A binder for this site on ClpS, the ATP-dependent Clp protease adaptor protein from Marinilabiliaceae, faces a mixed chemical problem. Helices present aromatic and aliphatic side chains next to charged ones, and a polar loop runs alongside. Covering the greasy surface releases water, but any polar group buried with it needs a new partner.

The target sequence is: MVAFSKKWKKDELDKSTGKQKMLILHNDSVNSFDYVIKTLCEVCDHDTIQAEQCAFLTHFKGQCEIAVGEVADLVPLKNKLLNKNLIVSIH

The starting binder is a 116-residue nanobody (VHH): QLQLVESGGGLVQAGGSLRLSCTASGSVYMQGWFRQGPGKEREFVAYINGGTGNTYYADSVKGRFTISRDNAKNTLYLQMNSLKSEDTAVYYCAAAGYNMRGFPVWGKGTRVTVSS

Here is the predicted structure of the unmutated complex.
């Protein structure tokens, strides 16, 4: 979990792998910044700094990449986040 | 509603400094600076969390730019040192309240031109 948050930019540079997918958080305008930050720390094992950056970027850019990995690893995270009323998708 | 007024842009020689200001008309929680260079998309520069005081910088400006607030004046600053030609852009102030509900608030922008 921690490895996803600190290494996802490296995986983006290696687009030839083809097996890596991205978990994307979308702005839904319902949740507070504090709730989103807490939820990312709990579910995606973000540290506070990473979660704050993701929440800020999601609000101002509309979306933010919050994890990278194989679909089998991302689906449980996606389901947990959906259950917590966040809008997420795997790309 | 919430309004942001930017100032401090101008023409500056490479290696020089400028300070941008952004005064808000109401309560803010997350504030930041974005910029749009010629022919480029708007990109993140820096932000500050009004609750925790935490700051974050884009890699391209880290060590050269400093974001800060004067809470008494409800004003956000961007101190820009060691300016480079690649820093030439329109700089935008951005702000949001505690909830992600609603639209981001943007200033009109202030132009910074760095000449050699």
């Amino acid at each position: 979990m921690v490895a996803f948050s600190k290494k996802w930019k490296k995986d983006e540079l290696d687009k030839s792998t083809g097996k890596q997918k991205m978990l994307i958080l979308h702005n839904d305008s319902v949740n507070s910044f504090d709730y989103v930050i807490k939820t990312l720390c709990e579910v995606c094992d973000h540290d506070t700094i990473q979660a704050e950056q993701c929440a800020f970027l999601t609000h101002f850019k509309g979306q933010c990449e919050i994890a990278v990995g194989e679909v089998a690893d991302l689906v449980p995270l996606k389901n947990k986040l959906l259950n917590k009323n966040l809008i997420v998708s795997i790309h | 509603q919430l309004q942001l007024v930017e100032s401090g842009g101008g023409l500056v020689q490479a290696g020089g400094s400028l300070r941008l200001s952004c005064t808000a008309s109401g309560s803010v929680y997350m504030q930041g600076w974005f910029r749009q260079g010629p022919g480029k998309e708007r990109e993140f520069v820096a932000y500050i969390n009004g609750g925790t005081g935490n700051t974050y910088y884009a890699d391209s400006v880290k060590g050269r730019f400093t974001i800060s607030r004067d809470n008494a004046k409800n004003t956000l600053y961007l101190q820009m040192n060691s300016l480079k030609s690649e820093d030439t852009a329109v700089y935008y102030c951005a702000a949001a309240g505690y909830n992600m509900r609603g639209f981001p608030v943007w200033g009109k922008g202030t132009r910074v031109t760095v000449s050699s």

All structures and binding effects described here are computed, and none is measured. Residues are numbered sequentially along each chain, not by an antibody scheme. Each mutant is made from the best design so far, the incumbent, and compared with it. Mutations are always in the binder.

## Mutant 1: position 32

The binder bearing Gly32 to Trp is predicted to stick to the target worse than the incumbent. Glycine only grazes target Phe56, and with tryptophan no reliable bound structure emerges. There is probably too little room for an indole ring.

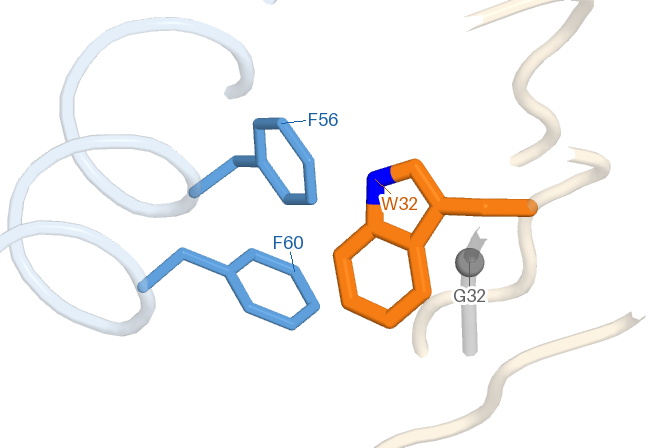
Gly32 to Trp, with the old residue in gray, the new side chain in orange, and target Phe56 and Phe60 in blue. Dashes in these pictures mark polar contacts in a single prediction; the discussion ignores those that don't recur across predictions.

## Mutant 2: position 100

Benchmarked against the incumbent, the Met100 to Asp mutant ranks about equally for predicted binding. Methionine lies against target Asn31, Ser32, Phe33, Val36 and His59, and makes backbone hydrogen bonds to Asn31 and His59. Aspartate merely brushes His59, and binder Tyr98 loses its backbone bond to target Phe33. The contacts do not explain why these losses cost so little. The starting design stays.

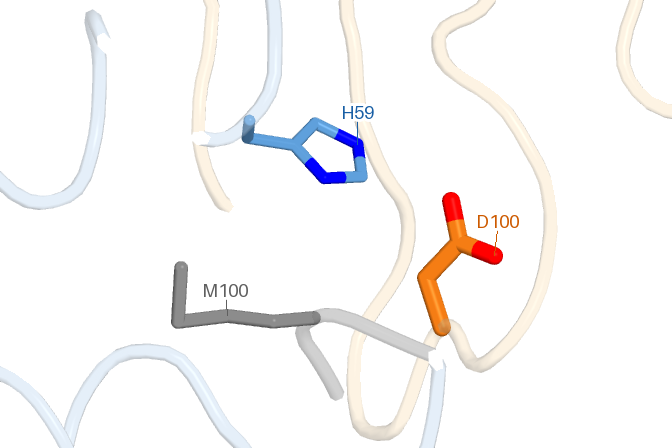
Met100 to Asp near target His59, with the old binder laid onto the new pose.

## Mutant 3: position 56

For Tyr56 to Asp, the predicted call is far better. Both side chains rest on target Ile49, so the visible changes lie elsewhere. Binder Thr52 gains a hydrogen bond to target Glu52, and binder Tyr29 and Phe44 gain packing against target Asp34 and Gln53 respectively. Binder Tyr47 loses its bond to the Gln53 backbone. The smaller residue may let the interface settle differently. Asp56 is carried forward.

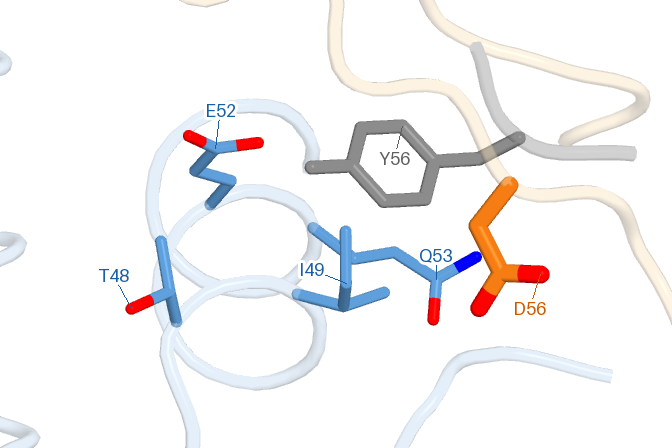
Tyr56 to Asp beside target Thr48, Ile49, Glu52 and Gln53.

## Mutant 4: positions 98, 101 and 104

Tyr98 to Arg, Arg101 to Val and Pro104 to Gly versus the incumbent: a large predicted advantage to the incumbent. Tyrosine hydrogen-bonds to target Asp34 and the Phe33 backbone, whereas Arg98 hardly reaches Asp34. Valine keeps contact with target Ser29 and adds Val30. Glycine trades proline's packing on target His59 and Phe60 for a backbone bond to His59. Removing proline may loosen the loop, but no single mutation can be blamed.

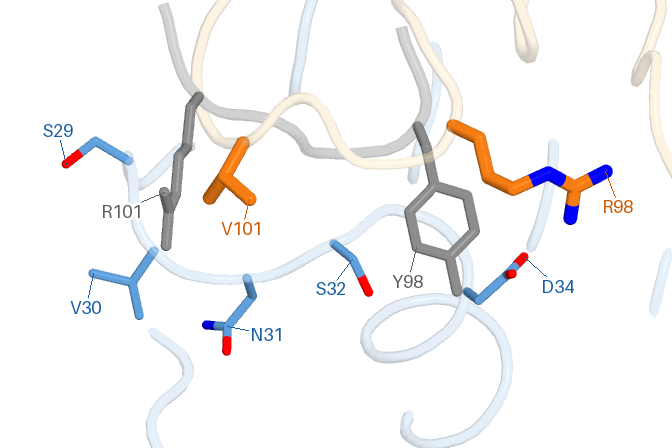
Tyr98 to Arg and Arg101 to Val, with target Ser29, Val30, Ser32 and Asp34.

## Mutant 5: positions 31, 98 and 100

The binder bearing Gln31 to Glu, Tyr98 to Arg and Met100 to Asp is predicted to stick better than the incumbent. Arg98 now forms a salt bridge with target Asp34, replacing tyrosine's neutral hydrogen bond. Position 31 still only skims target Phe56, Asp100 gives up methionine's packing, and binder Met30 gains contact with target Glu52. The charge pair is a plausible source of the gain, though it is not tested alone. All three mutations are kept.

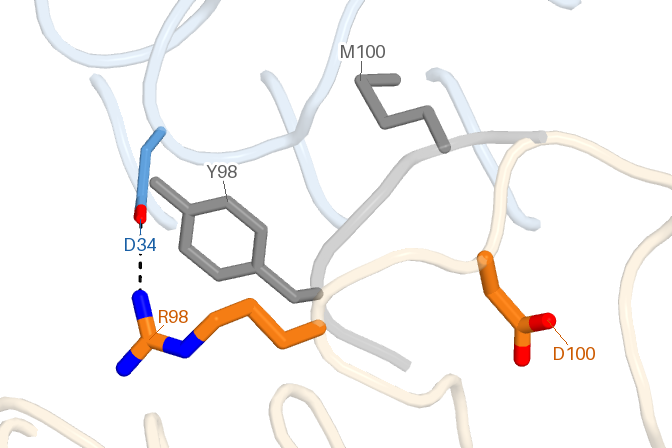
Met100 to Asp and Tyr98 to Arg with target Asp34, the old binder laid onto the new pose.

## Mutant 6: position 29

Set against the incumbent, Tyr29 to Trp ranks far lower for predicted binding. Tyrosine packs against target Phe33 and Asp34 and hydrogen-bonds to the latter. Tryptophan meets target Ile37 instead, while binder Thr52 and Asn54 lose contacts with target Glu52. A phenol seems well shaped to serve an aromatic neighbour and an acidic one together.

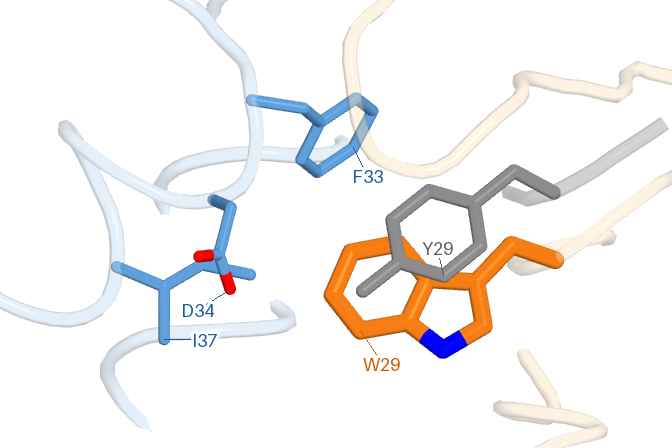
Tyr29 to Trp beside target Phe33, Asp34 and Ile37.

## Mutant 7: positions 47 and 96

For Tyr47 to Leu with Ala96 to His, the computed verdict is far worse. Tyrosine hydrogen-bonds to target Glu52 and lies against Gln53 and Phe56, while alanine touches target Phe33. The mutant cannot be placed with confidence. Leucine lacks the hydroxyl and histidine may crowd Phe33, so either could be responsible.

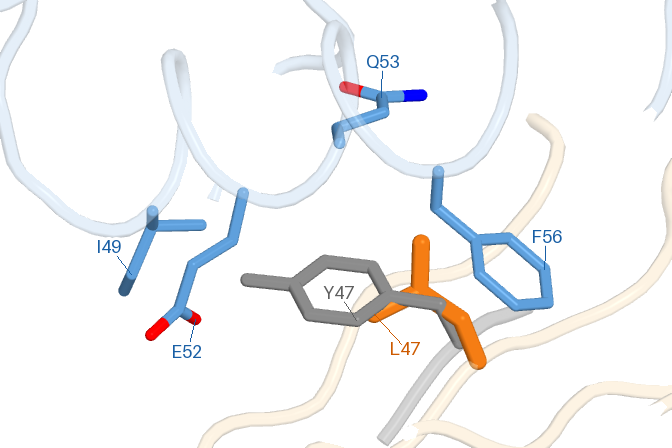
Tyr47 to Leu among target Ile49, Glu52, Gln53 and Phe56.

## Mutant 8: positions 96, 103 and 105

Ala96 to Met, Phe103 to Asn and Val105 to Tyr versus the incumbent: the prediction strongly favors the incumbent. Methionine keeps target Phe33 and adds His59. Positions 103 and 105 remain at the fringes of target His59 and Phe60. Binder Tyr47 gains a bond to the backbone of target Ile49, and binder Thr52 loses its bond to target Glu52. These modest shifts do not account for so large a drop.

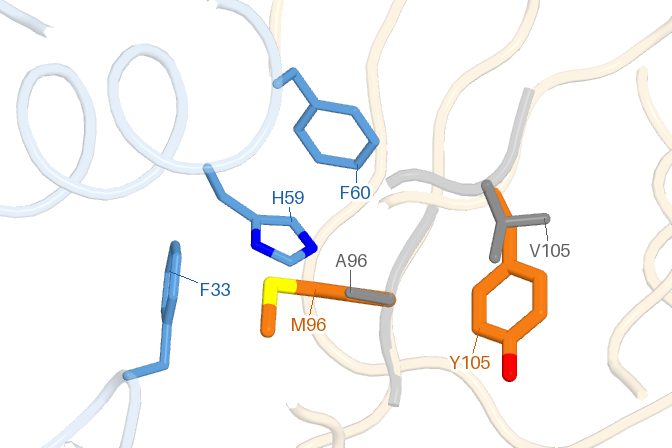
Ala96 to Met and Val105 to Tyr, with target Phe33, His59 and Phe60.

## Mutant 9: positions 31, 47 and 54

The binder bearing Glu31 to Tyr, Tyr47 to Lys and Asn54 to Tyr is expected to stick far worse than the incumbent. No dependable pose is found. Glu31 has little contact to lose, but Tyr47 and Asn54 both hydrogen-bond to target Glu52. Lysine could in principle pair with that carboxylate, yet it may be a poor substitute for a ring against target Phe56.

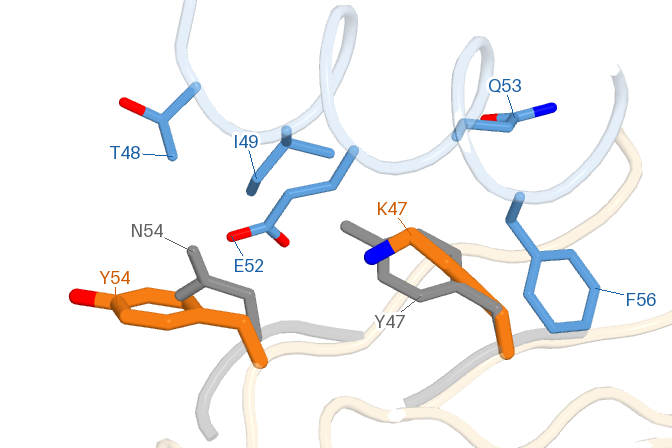
Tyr47 to Lys and Asn54 to Tyr near target Ile49, Glu52 and Phe56, with the mutant laid onto the earlier pose.

## Mutant 10: position 103

Compared with the incumbent, Phe103 to Glu ranks far lower for modelled binding. Both residues scarcely meet target His59, so the contacts offer no explanation. Perhaps phenylalanine supports the binder's own loop, or the added charge is unwelcome here.

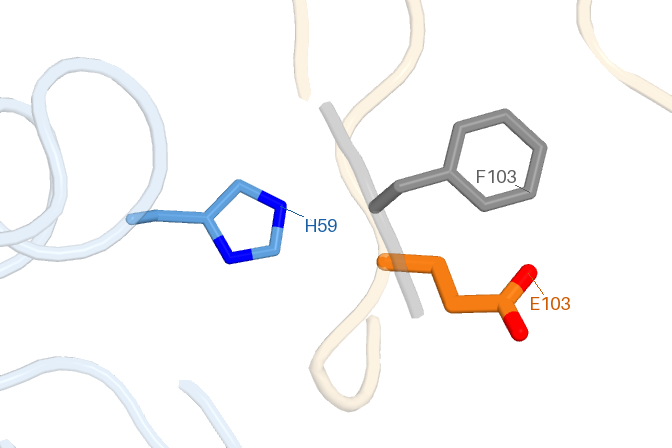
Phe103 to Glu near target His59.

## Mutant 11: positions 30 and 96

For Met30 to Tyr with Ala96 to Phe, the predicted call is far worse. Methionine fits against target Phe33, Glu52 and Phe56, and alanine also meets Phe33. With two rigid rings in their place, the model finds no convincing complex. Overfilling is a reasonable inference, since even an aromatic patch has limited room for more aromatics.

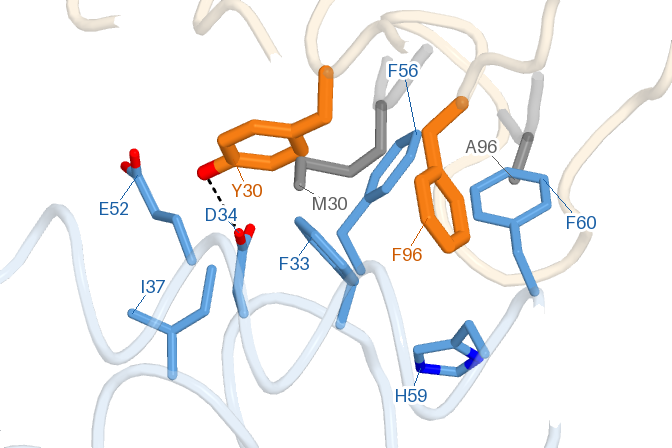
Met30 to Tyr and Ala96 to Phe, with target Phe33, Glu52, Phe56 and Phe60.

## Mutant 12: positions 51 and 101

Gly51 to Asp and Arg101 to Val versus the incumbent: the predicted advantage goes to the mutant. Position 51 makes no lasting target contact in either form. Valine keeps arginine's packing on target Ser29 but not on Asn31, and binder Thr52 loses its bond to target Glu52. The contacts leave the gain unexplained. Both mutations enter the incumbent.

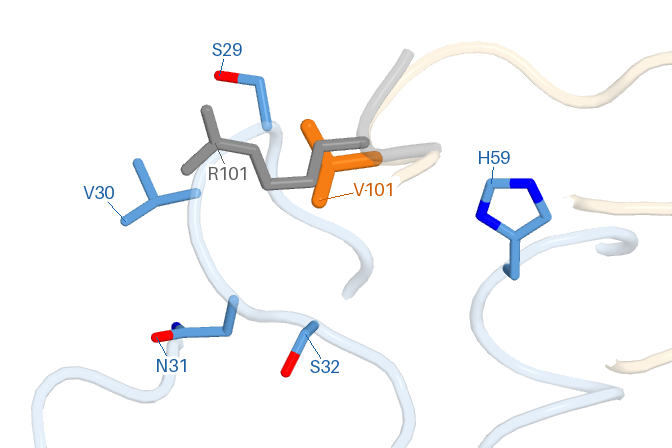
Arg101 to Val beside target Ser29, Val30, Asn31, Ser32 and His59.

## Mutant 13: positions 100 and 102

The binder bearing Asp100 to Gly and Gly102 to Ala is predicted to hold the target far less well than the incumbent. Position 100 loses only a glancing contact with target Phe33. Gly102, however, makes a backbone hydrogen bond to target Asn27, which alanine lacks. Glycine permits unusual backbone angles, so adding one and removing another may reshape the loop.

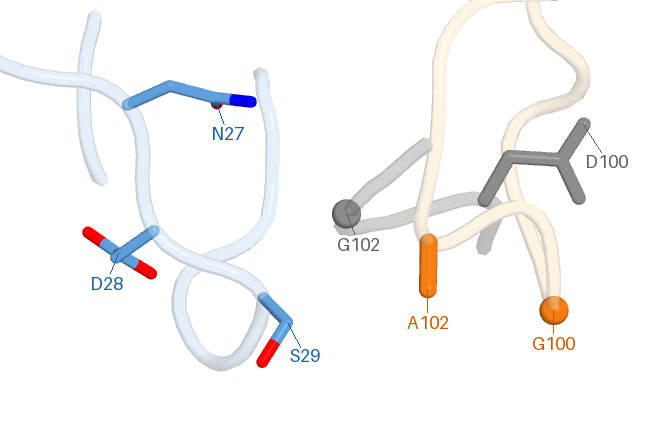
Gly102 to Ala and Asp100 to Gly, with target Asn27, Asp28 and Ser29.

## Mutant 14: positions 102 and 103

Benchmarked against the incumbent, Gly102 to Tyr with Phe103 to Leu ranks far lower for predicted binding. The bond to target Asn27 disappears, and tyrosine leans on target Ser29, which binder Val101 no longer contacts. Leucine, like phenylalanine, only grazes target His59. The loop is probably displaced, though either mutation could contribute.

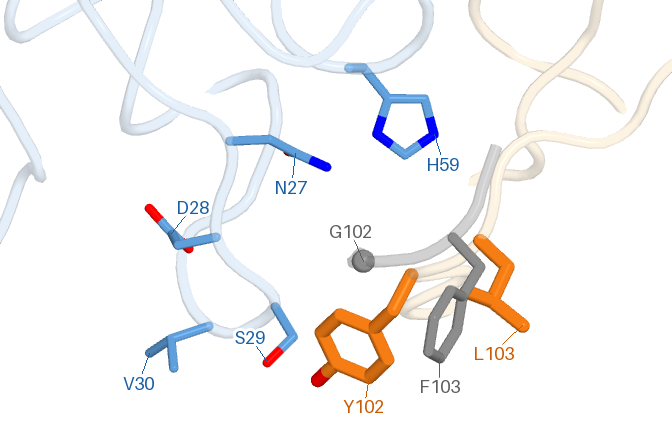
Gly102 to Tyr and Phe103 to Leu, with target Asn27, Ser29 and His59.

## Mutant 15: position 101

For Val101 to Arg, the computed call is worse. Valine touches only target Ser29. Arginine forms a salt bridge with target Asp28, bonds to the backbones of Asp28 and Asn31, and packs against Ser32, Phe33 and Val36. These contacts may fail to repay the cost of ordering and desolvating a long, charged side chain. This reversal isolates position 101 and supports a contribution from valine in mutant 12.

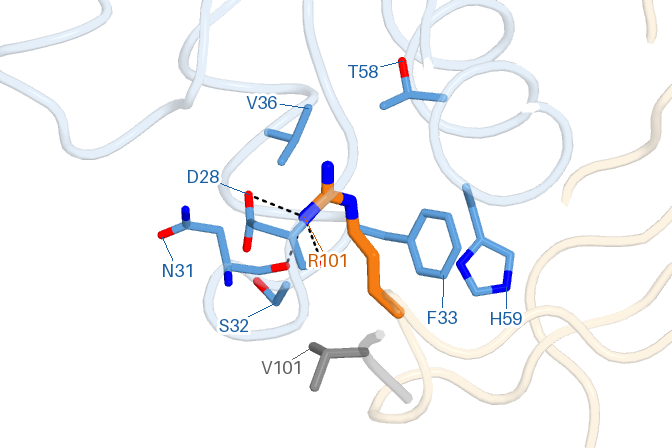
Val101 to Arg among target Asp28, Asn31, Ser32, Phe33 and Val36.

## Mutant 16: positions 96 and 102

Ala96 to Met and Gly102 to Thr versus the incumbent: a wide predicted margin for the incumbent. The small originals contact target Phe33 and Asn27 respectively, and the mutant has no trustworthy pose. Added bulk at 96 or a branched side chain restricting the backbone at 102 could be the cause.

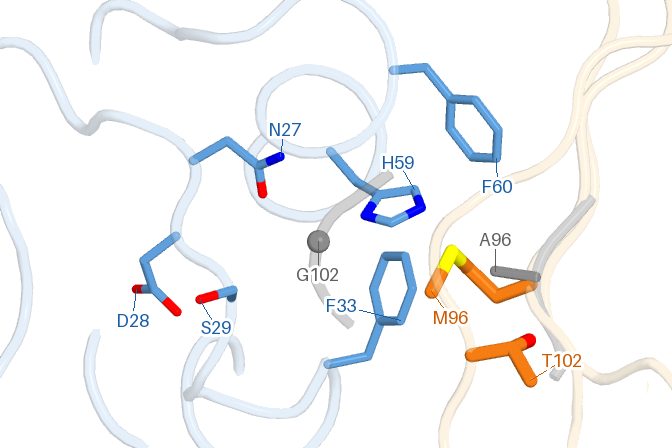
Ala96 to Met and Gly102 to Thr near target Asn27, Phe33 and His59, with the mutant laid onto the earlier pose.

## Mutant 17: position 102

The binder bearing Gly102 to Tyr alone is predicted to stick far worse than the incumbent. Tyrosine lies across target Asp28, Ser29 and Asn31, but the backbone bond to Asn27 is gone. This mutation is therefore damaging without any change at 103. Together with the alanine and threonine mutants, it suggests that the loop depends on glycine's small size or backbone freedom.

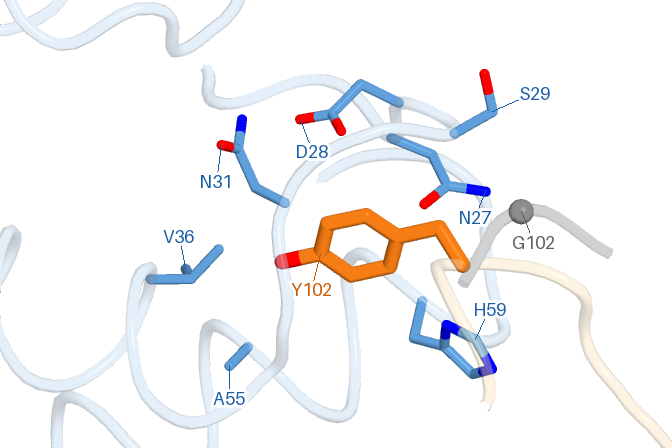
Gly102 to Tyr beside target Asn27, Asp28, Ser29 and Asn31.

## Mutant 18: positions 100, 101 and 104

Against the incumbent, the mutant combining Asp100 to Ile, Val101 to Arg and Pro104 to Asn ranks far lower for predicted binding. Its placement is too uncertain to assign contacts. It replaces a marginal aspartate, the valine on target Ser29 and the proline on target Phe60. Arginine at 101 is already disfavored alone, and losing proline's rigid ring may add to the cost.

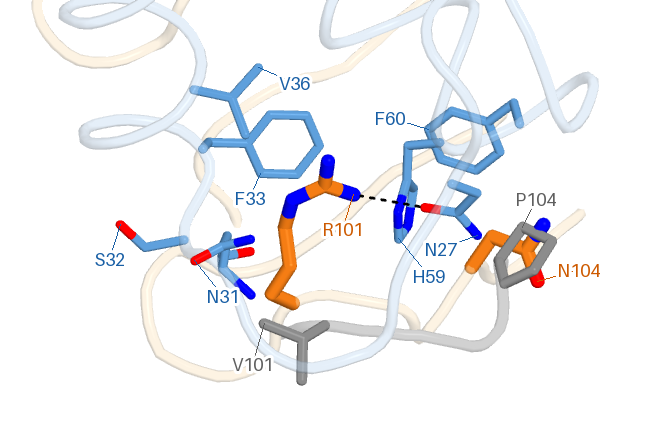
Val101 to Arg and Pro104 to Asn, with target Asn31, Phe33, His59 and Phe60.

## Mutant 19: position 30

For Met30 to Val, the predicted verdict is far worse. Valine retains target Phe33 and Phe56 but does not reach Glu52. Binder Phe44 and Asn54 lose packing on target Gln53 and Glu52 respectively, although binder Tyr47 and Ala96 gain contacts with target Ile49 and Phe60. Methionine's length and flexibility probably matter, which would also fit the tyrosine in mutant 11.

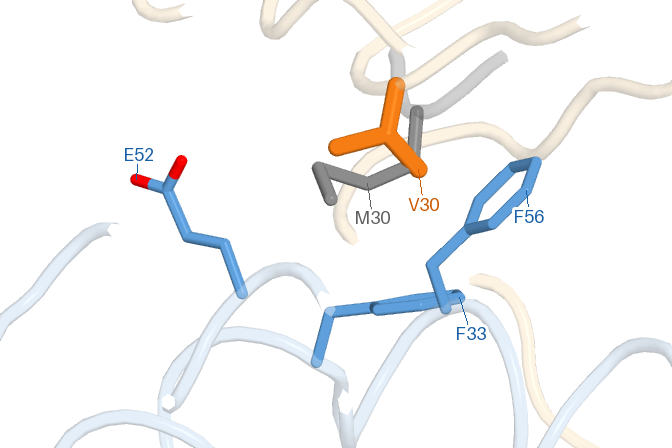
Met30 to Val beside target Phe33, Glu52 and Phe56.

## What the target asks of a binder

The best design overall is mutant 12, which carries Gln31 to Glu, Gly51 to Asp, Tyr56 to Asp, Tyr98 to Arg, Met100 to Asp and Arg101 to Val. It is predicted to bind far better than the start, and its interface is modelled with confidence.

Its sequence is: QLQLVESGGGLVQAGGSLRLSCTASGSVYMEGWFRQGPGKEREFVAYINGDTGNTDYADSVKGRFTISRDNAKNTLYLQMNSLKSEDTAVYYCAAAGRNDVGFPVWGKGTRVTVSS

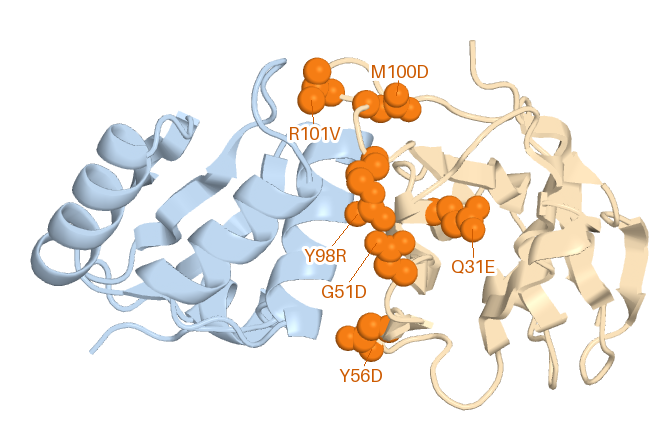
The whole final complex, with the target pale blue, the binder pale orange and the side chains that differ from the start as orange spheres.

The predictions favor a closely fitted hydrophobic cover for target Phe33, Phe56 and Phe60. Flexible binder Met30 spans the first two, binder Phe34, Phe44 and Tyr47 surround Phe56, and binder Phe34, Ala94, Pro104 and Trp106 meet Phe60. The neighbouring acids have polar partners: binder Tyr29 and Arg98 for target Asp34, and binder Tyr47, Asn49 and Asn54 for target Glu52.

Single mutations in the binder favor aspartate over tyrosine at 56, valine over arginine at 101, and glycine at 102, where the backbone bonds to target Asn27. They argue against tryptophan at 29, valine at 30 and glutamate at 103. The predictions also discourage bulk at 32 and, from combined mutations only, enlarging Ala96 or replacing Tyr47 or Pro104. Along the target's polar loop, they favor compact residues at 101 and 102 even when larger ones make more contacts.